Substitutions in an antibody Fv against a Flavobacteriaceae HMA domain-containing protein

Target, an HMA domain-containing protein from Flavobacteriaceae: MTHKYKISGMTCNGCRSTVEKALQGVEGVSNVEVNLQNEQAVIEMKQHVPVAKLQQALEETKGSYSIALPLEDEGSSQTI

Starting Fv: VH: EVQLVESGGGLVKPGGSLKLSCAASGFTFEPIMLSWVRQTPEKRLEWVAMIIVYKGDTYYPDSVKGRFTISRDNAKNTLYLQMSSLRSEDTAMYYCARDDDEIPFAYWGQGTLVTVSA VL: DIQMTQSPASQSASLGESVTITCLASQTIRKGLAWYQQKPGKSPQLLIYAADKLADGVPSRFSGSGSGTKFSFKISSLQAEDFVSYYCQQAFSDTETFGGGTKLEIK

Computed backbone of the complex, before any changes:
Amino acid sequence: MTHKYKISGMTCNGCRSTVEKALQGVEGVSNVEVNLQNEQAVIEMKQHVPVAKLQQALEETKGSYSIALPLEDEGSSQTI
Amino acid sequence: EVQLVESGGGLVKPGGSLKLSCAASGFTFEPIMLSWVRQTPEKRLEWVAMIIVYKGDTYYPDSVKGRFTISRDNAKNTLYLQMSSLRSEDTAMYYCARDDDEIPFAYWGQGTLVTVSA
Amino acid sequence: DIQMTQSPASQSASLGESVTITCLASQTIRKGLAWYQQKPGKSPQLLIYAADKLADGVPSRFSGSGSGTKFSFKISSLQAEDFVSYYCQQAFSDTETFGGGTKLEIK
Repeated sequence: MTHKYKISGMTCNGCRSTVEKALQGVEGVSNVEVNLQNEQAVIEMKQHVPVAKLQQALEETKGSYSIALPLEDEGSSQTI
Repeated sequence: EVQLVESGGGLVKPGGSLKLSCAASGFTFEPIMLSWVRQTPEKRLEWVAMIIVYKGDTYYPDSVKGRFTISRDNAKNTLYLQMSSLRSEDTAMYYCARDDDEIPFAYWGQGTLVTVSA
Repeated sequence: DIQMTQSPASQSASLGESVTITCLASQTIRKGLAWYQQKPGKSPQLLIYAADKLADGVPSRFSGSGSGTKFSFKISSLQAEDFVSYYCQQAFSDTETFGGGTKLEIK
């Protein structure tokens, strides 16, 4: 299953790489693509991963990154 | 004390090859992004290669794509630039640069001079 | 590629004055811009990152501003050591590009 998220706090490709690596390390995540310009991550999951766990992974970096569902709900947060 | 030291520059004829090295020491964190930047005799700064350490993705401007290859020996903390098919416009001072945590291009070496002349 | 147009190419000023240098990006880079100082015979040194954040150890007379495509770099109360060259750079895309530079000269 694939979900799209908003990522805030990225200003360069190094930042994008840090976010991508952190999210890729979360249990249940199979693939992550982070887009710097669109401020988005597309995350493929083997099983549903709560956004709170994704945020926790970003907080373990030294950066000030945040992850949230997009304003246009694309169904990823609606599937309990 | 953190340090970046470039080496391998010199005089080479057009069409020749050189391999530049950048030795890193004193850093307490792994780099996120490593780059080669050159400064021409006209003092223009031109980026020529980047490697993103995570997954090893590499990027080049069109002016050097296919001729230059960036690589890194993680065990030695050494960045390389393999240059081939050198042209007179490749004459420049070559710097390596790296991040400090998530602050990009915070550290630069002293440079190594490459002169391409017939 | 994102092109960076830096102006002016050279600027004269007196000690204690303020100067502003501008960089224009050919497309939005949000706040993905850095400013560097280069003294003669030395490598570039980072002054400002993320458009407006001061690097460690950089005097507060240096500042940056802007977002999107237009960025400014200001030196207040110019000191003798400030009459050197300055460059902007974007690291926002896969291609990292520099402005053409500004040489600051004492009147």

The site centred on the target helix running from Asn13 to Gln24. Around it lay loop residues Thr11, Cys12, Leu36, Gln37 and Thr61 to Tyr65, and strand residues Glu33, Val34 and Glu39. Antibody residues are labelled VH or VL and numbered sequentially along each chain; unlabelled residues belong to the target.

Every structure, and every gain, loss or lack of change described here, was computed rather than measured. Each design was built on the current lead, initially the starting Fv, and compared with it.

1. VH p.Tyr54Phe with VL p.Arg30Phe was predicted to be strongly deleterious. VH Tyr54, in CDR-H2, had rested against Glu20 and Lys21. VL Arg30, in CDR-L1, had formed a salt bridge with Glu39 and hydrogen bonds to the backbone of Met10 and Leu36. Phenylalanine can supply neither charge nor side-chain hydrogen bonds, a plausible cost, but the complex could not be modelled reliably.

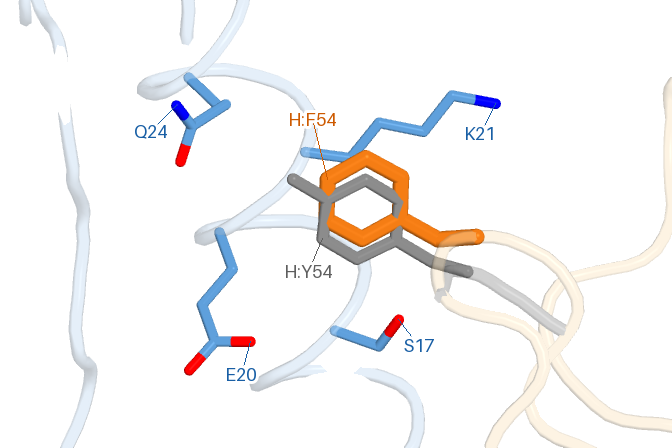
VH p.Tyr54Phe beside Ser17, Glu20, Lys21 and Gln24, with the old side chain gray, the new one orange and target residues blue. Dashes in these pictures mark polar contacts in a single prediction; the description keeps to bonds found in a majority of the models.

2. VH p.Ile103Arg and VL p.Arg30Lys were together predicted to be beneficial, and this design became the current lead. VL Lys30 kept the Glu39 salt bridge, while its backbone partner became Gln37. VH position 103, in CDR-H3, had no persistent target contact before or after. Elsewhere, VH Asp100 gained a salt bridge with Lys62 and VH Pro104 left Cys12, so the benefit may have been partly indirect.

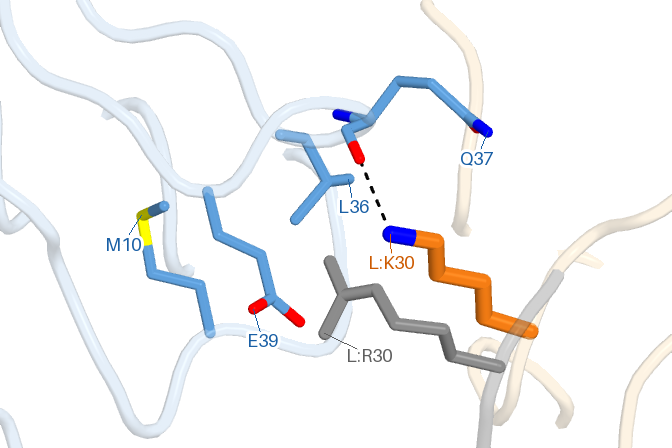
VL p.Arg30Lys with target Met10, Leu36, Gln37 and Glu39.

3. Combining VH p.Tyr54Phe, VL p.Phe92Tyr and VL p.Asp94Glu had a neutral predicted effect, leaving the lead unchanged. VH Phe54 still lay against Glu20 and Lys21, without the hydrogen bond to Glu20. In CDR-L3, VL Tyr92 preserved the packing on Leu36 and Gln37, and VL Glu94 touched Asn13 instead of hydrogen bonding to it. Tolerance of VH Phe54 here suggested that VL Phe30 was the larger problem in design 1.

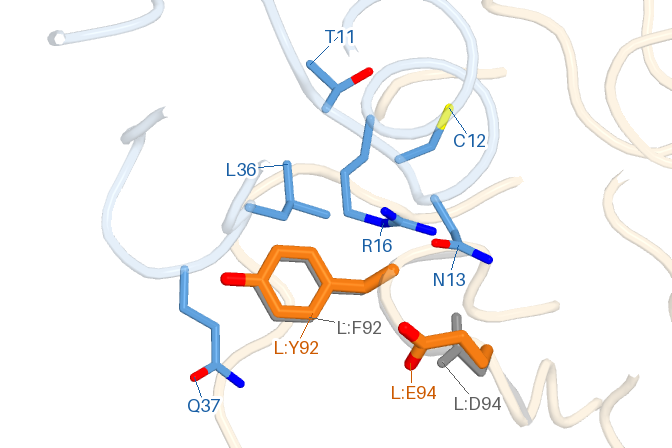
VL p.Phe92Tyr and p.Asp94Glu with target Thr11, Cys12, Asn13, Arg16, Leu36 and Gln37.

4. For VH p.Asp101Asn, VH p.Glu102Asp and VL p.Ser93Arg, the prediction was neutral, and none was retained. VH Asp101 had hydrogen bonded to Thr18, Tyr65 and the backbone of Lys62 and Gly63; asparagine held only Tyr65. VH position 102 remained marginal to the interface. VL Arg93 added hydrogen bonds to Gln37 and, through its backbone, Asn13, which may have offset the losses.

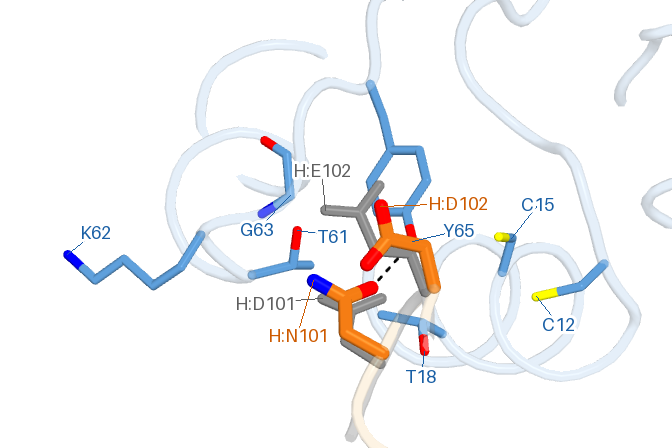
VH p.Asp101Asn and p.Glu102Asp with target Cys12, Cys15, Thr18, Thr61, Lys62, Gly63 and Tyr65.

5. VH p.Lys55His, VL p.Gly32Tyr and VL p.Phe92Ser were predicted to be strongly deleterious as a set. No dependable binding geometry emerged. Mostly uncharged histidine would weaken the salt bridge VH Lys55 had made with Glu20, serine would give up aromatic packing on Leu36 and Gln37, and tyrosine might crowd the space near Thr11. Any of these could have contributed.

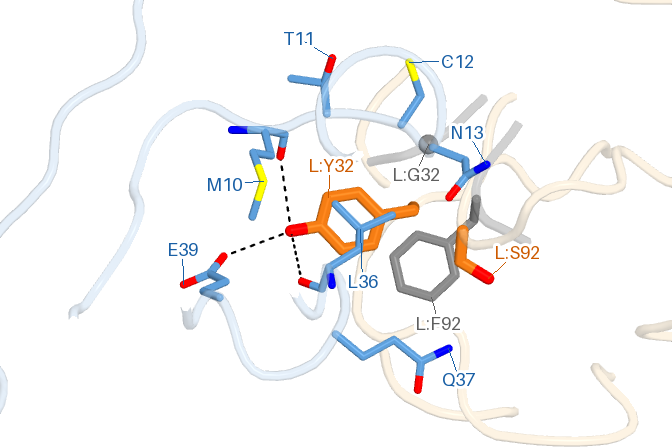
VL p.Gly32Tyr and p.Phe92Ser with target Met10 to Asn13, Leu36, Gln37 and Glu39.

6. Pairing VH p.Met33Leu with VL p.Asp94Val was predicted to be beneficial, and both passed into the current lead. In CDR-H1, methionine had contacted Asn13, whereas leucine also covered Gly14. Glycine leaves the helix backbone exposed, which may suit a branched hydrophobic neighbour. VL Val94 gave up the hydrogen bond to Asn13, suggesting that this bond was dispensable.

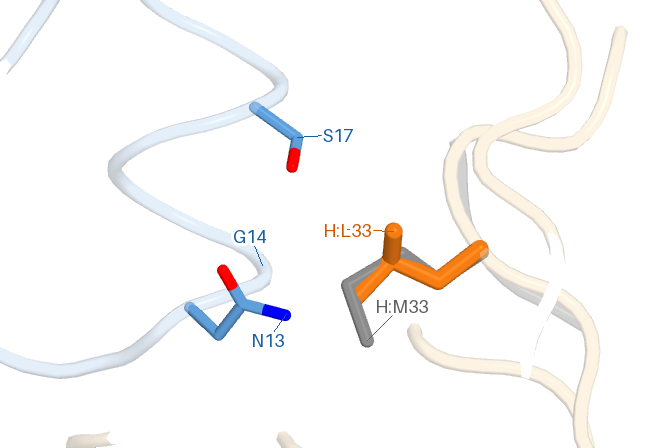
VH p.Met33Leu with target Asn13, Gly14 and Ser17.

7. The combination of VH p.Ile32Leu, p.Ile52Asp and p.Lys55Arg was predicted to be beneficial and became the current lead. VH Leu32 extended the packing from Ser17 to Thr18 and Lys21. VH Asp52 formed a salt bridge with Arg16, which isoleucine had only grazed. VH Arg55 kept the Glu20 salt bridge and reached the Val34 backbone, although it lay close to the like-charged Arg16. Closer fit and better charge pairing along the helix probably both helped.

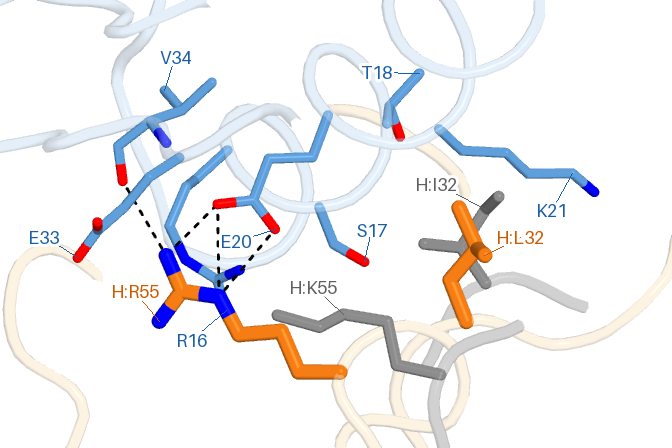
VH p.Ile32Leu and p.Lys55Arg with target Arg16, Ser17, Thr18, Glu20, Lys21, Glu33 and Val34.

8. VH p.Phe29Val, VH p.Arg55Lys and VL p.Val94Leu came out neutral in the prediction and were not kept. VH position 29 lost a faint contact with Lys62, while VL Leu94 settled against Asn13. VH Lys55 retained the Glu20 salt bridge, dropping both the Val34 bond and the approach to Arg16. Either positive side chain therefore seemed workable there.

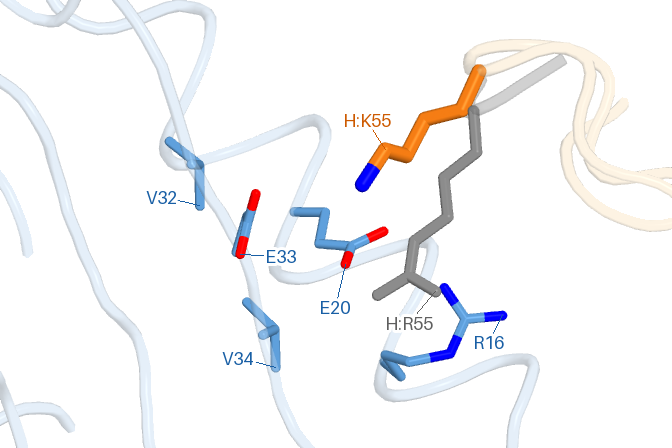
VH p.Arg55Lys with target Arg16, Glu20, Val32, Glu33 and Val34.

9. A deleterious effect was predicted for VH p.Tyr54Asn with VH p.Arg55Ser. Asparagine preserved the hydrogen bond that VH Tyr54 made to Gln24 in the lead, but lost the ring's packing on Lys21 and Gln24. Serine made no lasting contact, abandoning Glu20 and Val34. Short polar side chains apparently could not replace the reach of the original pair.

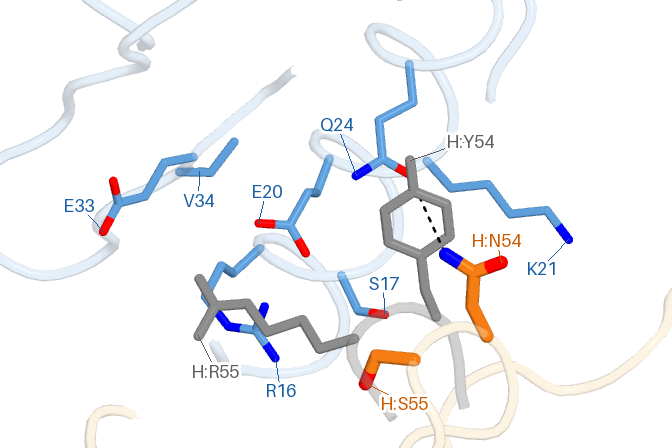
VH p.Tyr54Asn and p.Arg55Ser with target Arg16, Ser17, Glu20, Lys21, Gln24, Glu33 and Val34.

10. VH p.Asp100Asn plus VL p.Phe92Leu was predicted to be strongly deleterious. Uncharged VH Asn100 lost the Lys62 salt bridge, and neighbouring VH Asp101 also let go of Lys62. VL Leu92 still lay against Leu36 and Gln37, but its backbone hydrogen bond to Gln37 disappeared, as did one from VL Ala91 to Asn13. Both flanks of the site lost contacts, so neither substitution could be singled out.

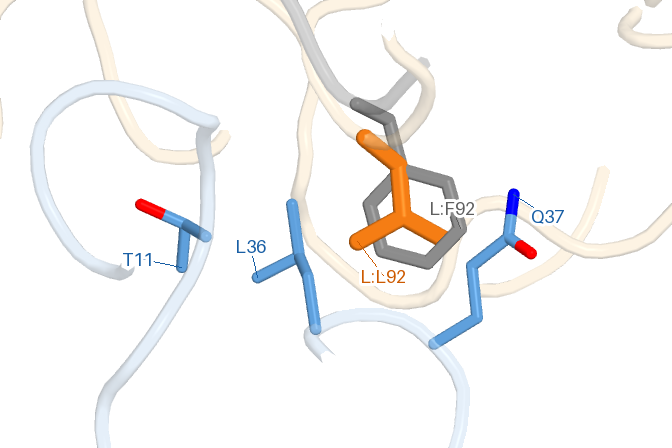
VL p.Phe92Leu with target Thr11, Leu36 and Gln37.

11. With VH p.Arg55Lys and VH p.Glu102Gln, the predicted effect was deleterious. VH Lys55 maintained the Glu20 salt bridge and bonded to the backbone of Val32 instead of Val34. VH Gln102 moved from a marginal position onto Cys15, while VH Asp100 and Asp101 lost packing on Lys62. Since design 8 had tolerated the lysine, disturbance of CDR-H3 was the likelier cause.

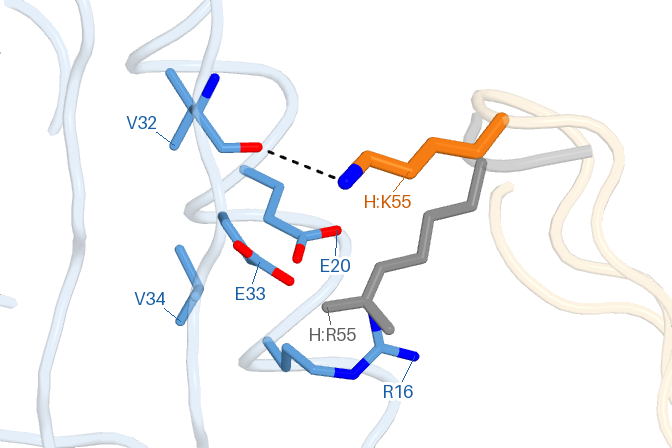
VH p.Arg55Lys with target Arg16, Glu20, Val32, Glu33 and Val34.

12. Introducing VH p.Asp52Thr, p.Arg55Glu and p.Asp100Glu was predicted to be strongly deleterious. The model gave no trustworthy arrangement of the complex. All the replaced residues had formed salt bridges: threonine removed the charge facing Arg16, VH Glu55 would be expected to repel Glu20, and VH Glu100 lengthened the partner of Lys62. Disrupted charge pairing was a reasonable, though unconfirmed, explanation.

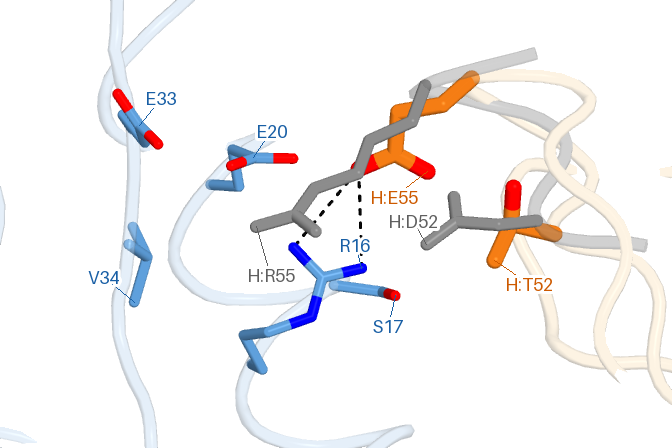
VH p.Arg55Glu and p.Asp52Thr with target Arg16, Ser17, Glu20, Glu33 and Val34.

13. VH p.Asp52Thr alongside VH p.Glu102Asp gave a strongly deleterious prediction. VH Thr52 only brushed Arg16 and Ser17, with the salt bridge gone, and VH Tyr54 slipped off Lys21. A new salt bridge between VH Glu30 and Lys21 evidently did not compensate. VH Asp102 stayed peripheral and had been tolerated in design 4, which pointed to the loss of VH Asp52 as the probable cost.

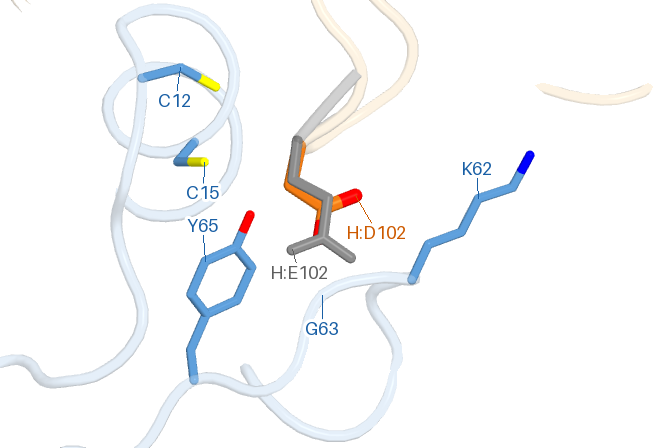
VH p.Glu102Asp with target Cys12, Cys15, Lys62, Gly63 and Tyr65.

14. VH p.Phe29His, VH p.Asp99Glu and VL p.Ala50Leu were jointly predicted to be strongly deleterious. The original VH residues had made only glancing contact with Lys62 and Gly14, respectively, while VL Ala50, in CDR-L2, had sat against Thr11. Larger side chains near Gly14 or Thr11 might not fit, but without a reliable modelled complex the cause remained open.

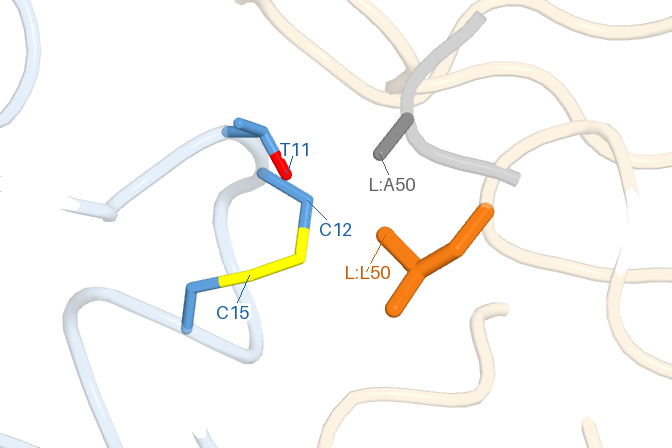
VL p.Ala50Leu with target Thr11, Cys12 and Cys15.

15. The prediction for VH p.Leu32Ser with VL p.Ala91Asn was strongly deleterious. VH Ser32 hydrogen bonded to Ser17 and Thr18 but no longer packed against Thr18 or Lys21. VL Asn91 kept the backbone pairing with Asn13 and touched Cys12, while hydrogen bonds from VL Phe92 to Gln37 and VL Glu96 to Asn13 were lost. Reduced hydrophobic cover and a displaced CDR-L3 may both have mattered.

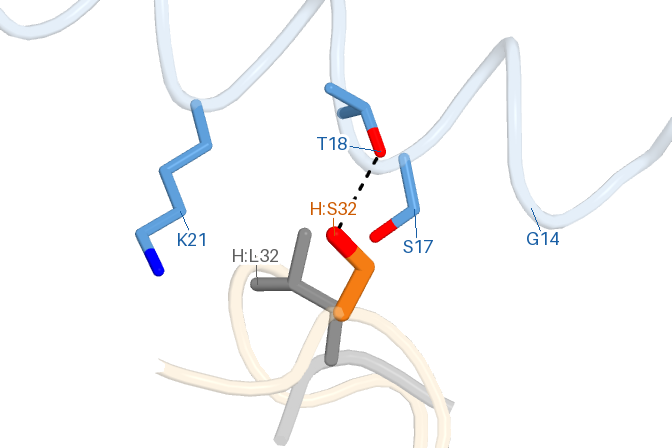
VH p.Leu32Ser with target Gly14, Ser17, Thr18 and Lys21.

16. Together, VH p.Leu32Asn, VL p.Lys30Trp and VL p.Ser93Thr were predicted to be strongly deleterious. VH Asn32 traded packing for hydrogen bonds to Thr18 and Lys21, which must compete with water. VL Trp30 lost both the Glu39 salt bridge and the Gln37 bond, and VL Thr93 lost a backbone hydrogen bond to Asn13. The result echoed designs 1 and 15 without isolating a cause.

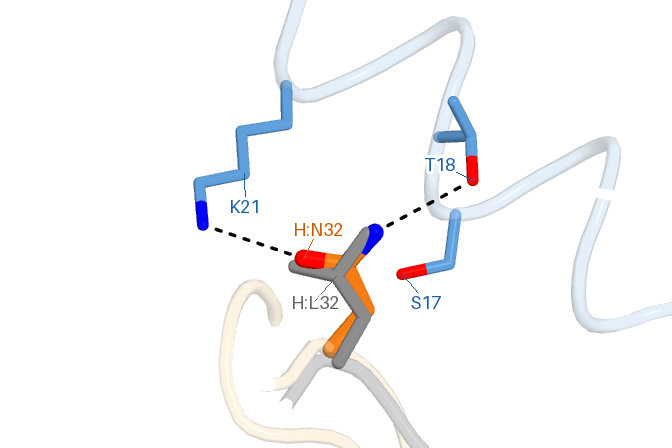
VH p.Leu32Asn with target Ser17, Thr18 and Lys21.

17. VH p.Arg55Lys with VH p.Asp101Gly was predicted to be deleterious. VH Lys55 formed salt bridges with Glu20 and Glu33. VH Gly101 made backbone hydrogen bonds to Cys15 and Thr18, but gave up aspartate's hold on Lys62, Gly63 and Tyr65. As asparagine had kept the Tyr65 contact in neutral design 4, losing the side chain altogether may have been the greater cost.

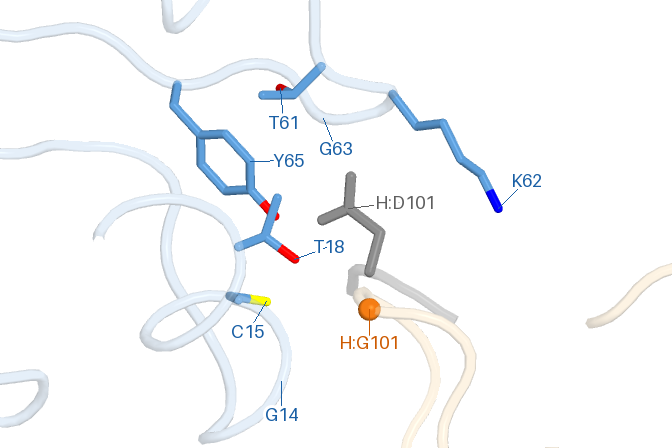
VH p.Asp101Gly with target Gly14, Cys15, Thr18, Thr61, Lys62, Gly63 and Tyr65.

Design 7 was the best overall, predicted to be much better than the starting Fv, with a confidently modelled interface. It carried VH p.Ile32Leu, p.Met33Leu, p.Ile52Asp, p.Lys55Arg and p.Ile103Arg, plus VL p.Arg30Lys and p.Asp94Val.

Final Fv: VH: EVQLVESGGGLVKPGGSLKLSCAASGFTFEPLLLSWVRQTPEKRLEWVAMIDVYRGDTYYPDSVKGRFTISRDNAKNTLYLQMSSLRSEDTAMYYCARDDDERPFAYWGQGTLVTVSA VL: DIQMTQSPASQSASLGESVTITCLASQTIKKGLAWYQQKPGKSPQLLIYAADKLADGVPSRFSGSGSGTKFSFKISSLQAEDFVSYYCQQAFSVTETFGGGTKLEIK

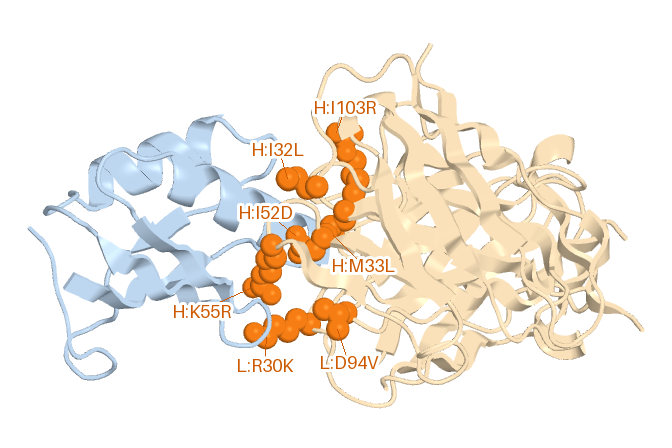
The final complex, with the target pale blue, the Fv pale orange and side chains that differ from the start shown as orange spheres.

Because substitutions came in groups, the preference at any one position remains an inference. The predictions favored hydrophobic cover on the target helix, with leucines at VH 32 and 33 spanning Asn13, Gly14, Ser17, Thr18 and Lys21, and an aromatic ring at VH 54 against Lys21. Around this they favored complementary charges: VH Asp52 for Arg16, arginine or lysine at VH 55 for Glu20, VH Asp100 for Lys62 and VL Lys30 for Glu39.

On the flanks, the models favored a hydrogen-bonding side chain at VH 101 facing Tyr65, an aromatic at VL 92 over Leu36 and Gln37, and an undisturbed CDR-L3 backbone against Asn13. VL 94 accepted varied side chains. The predictions argued against removing or reversing the paired charges, putting small polar residues at VH 32 or an aromatic at VL 30, and, more tentatively, enlarging the small residues at VL 32, 50 and 91.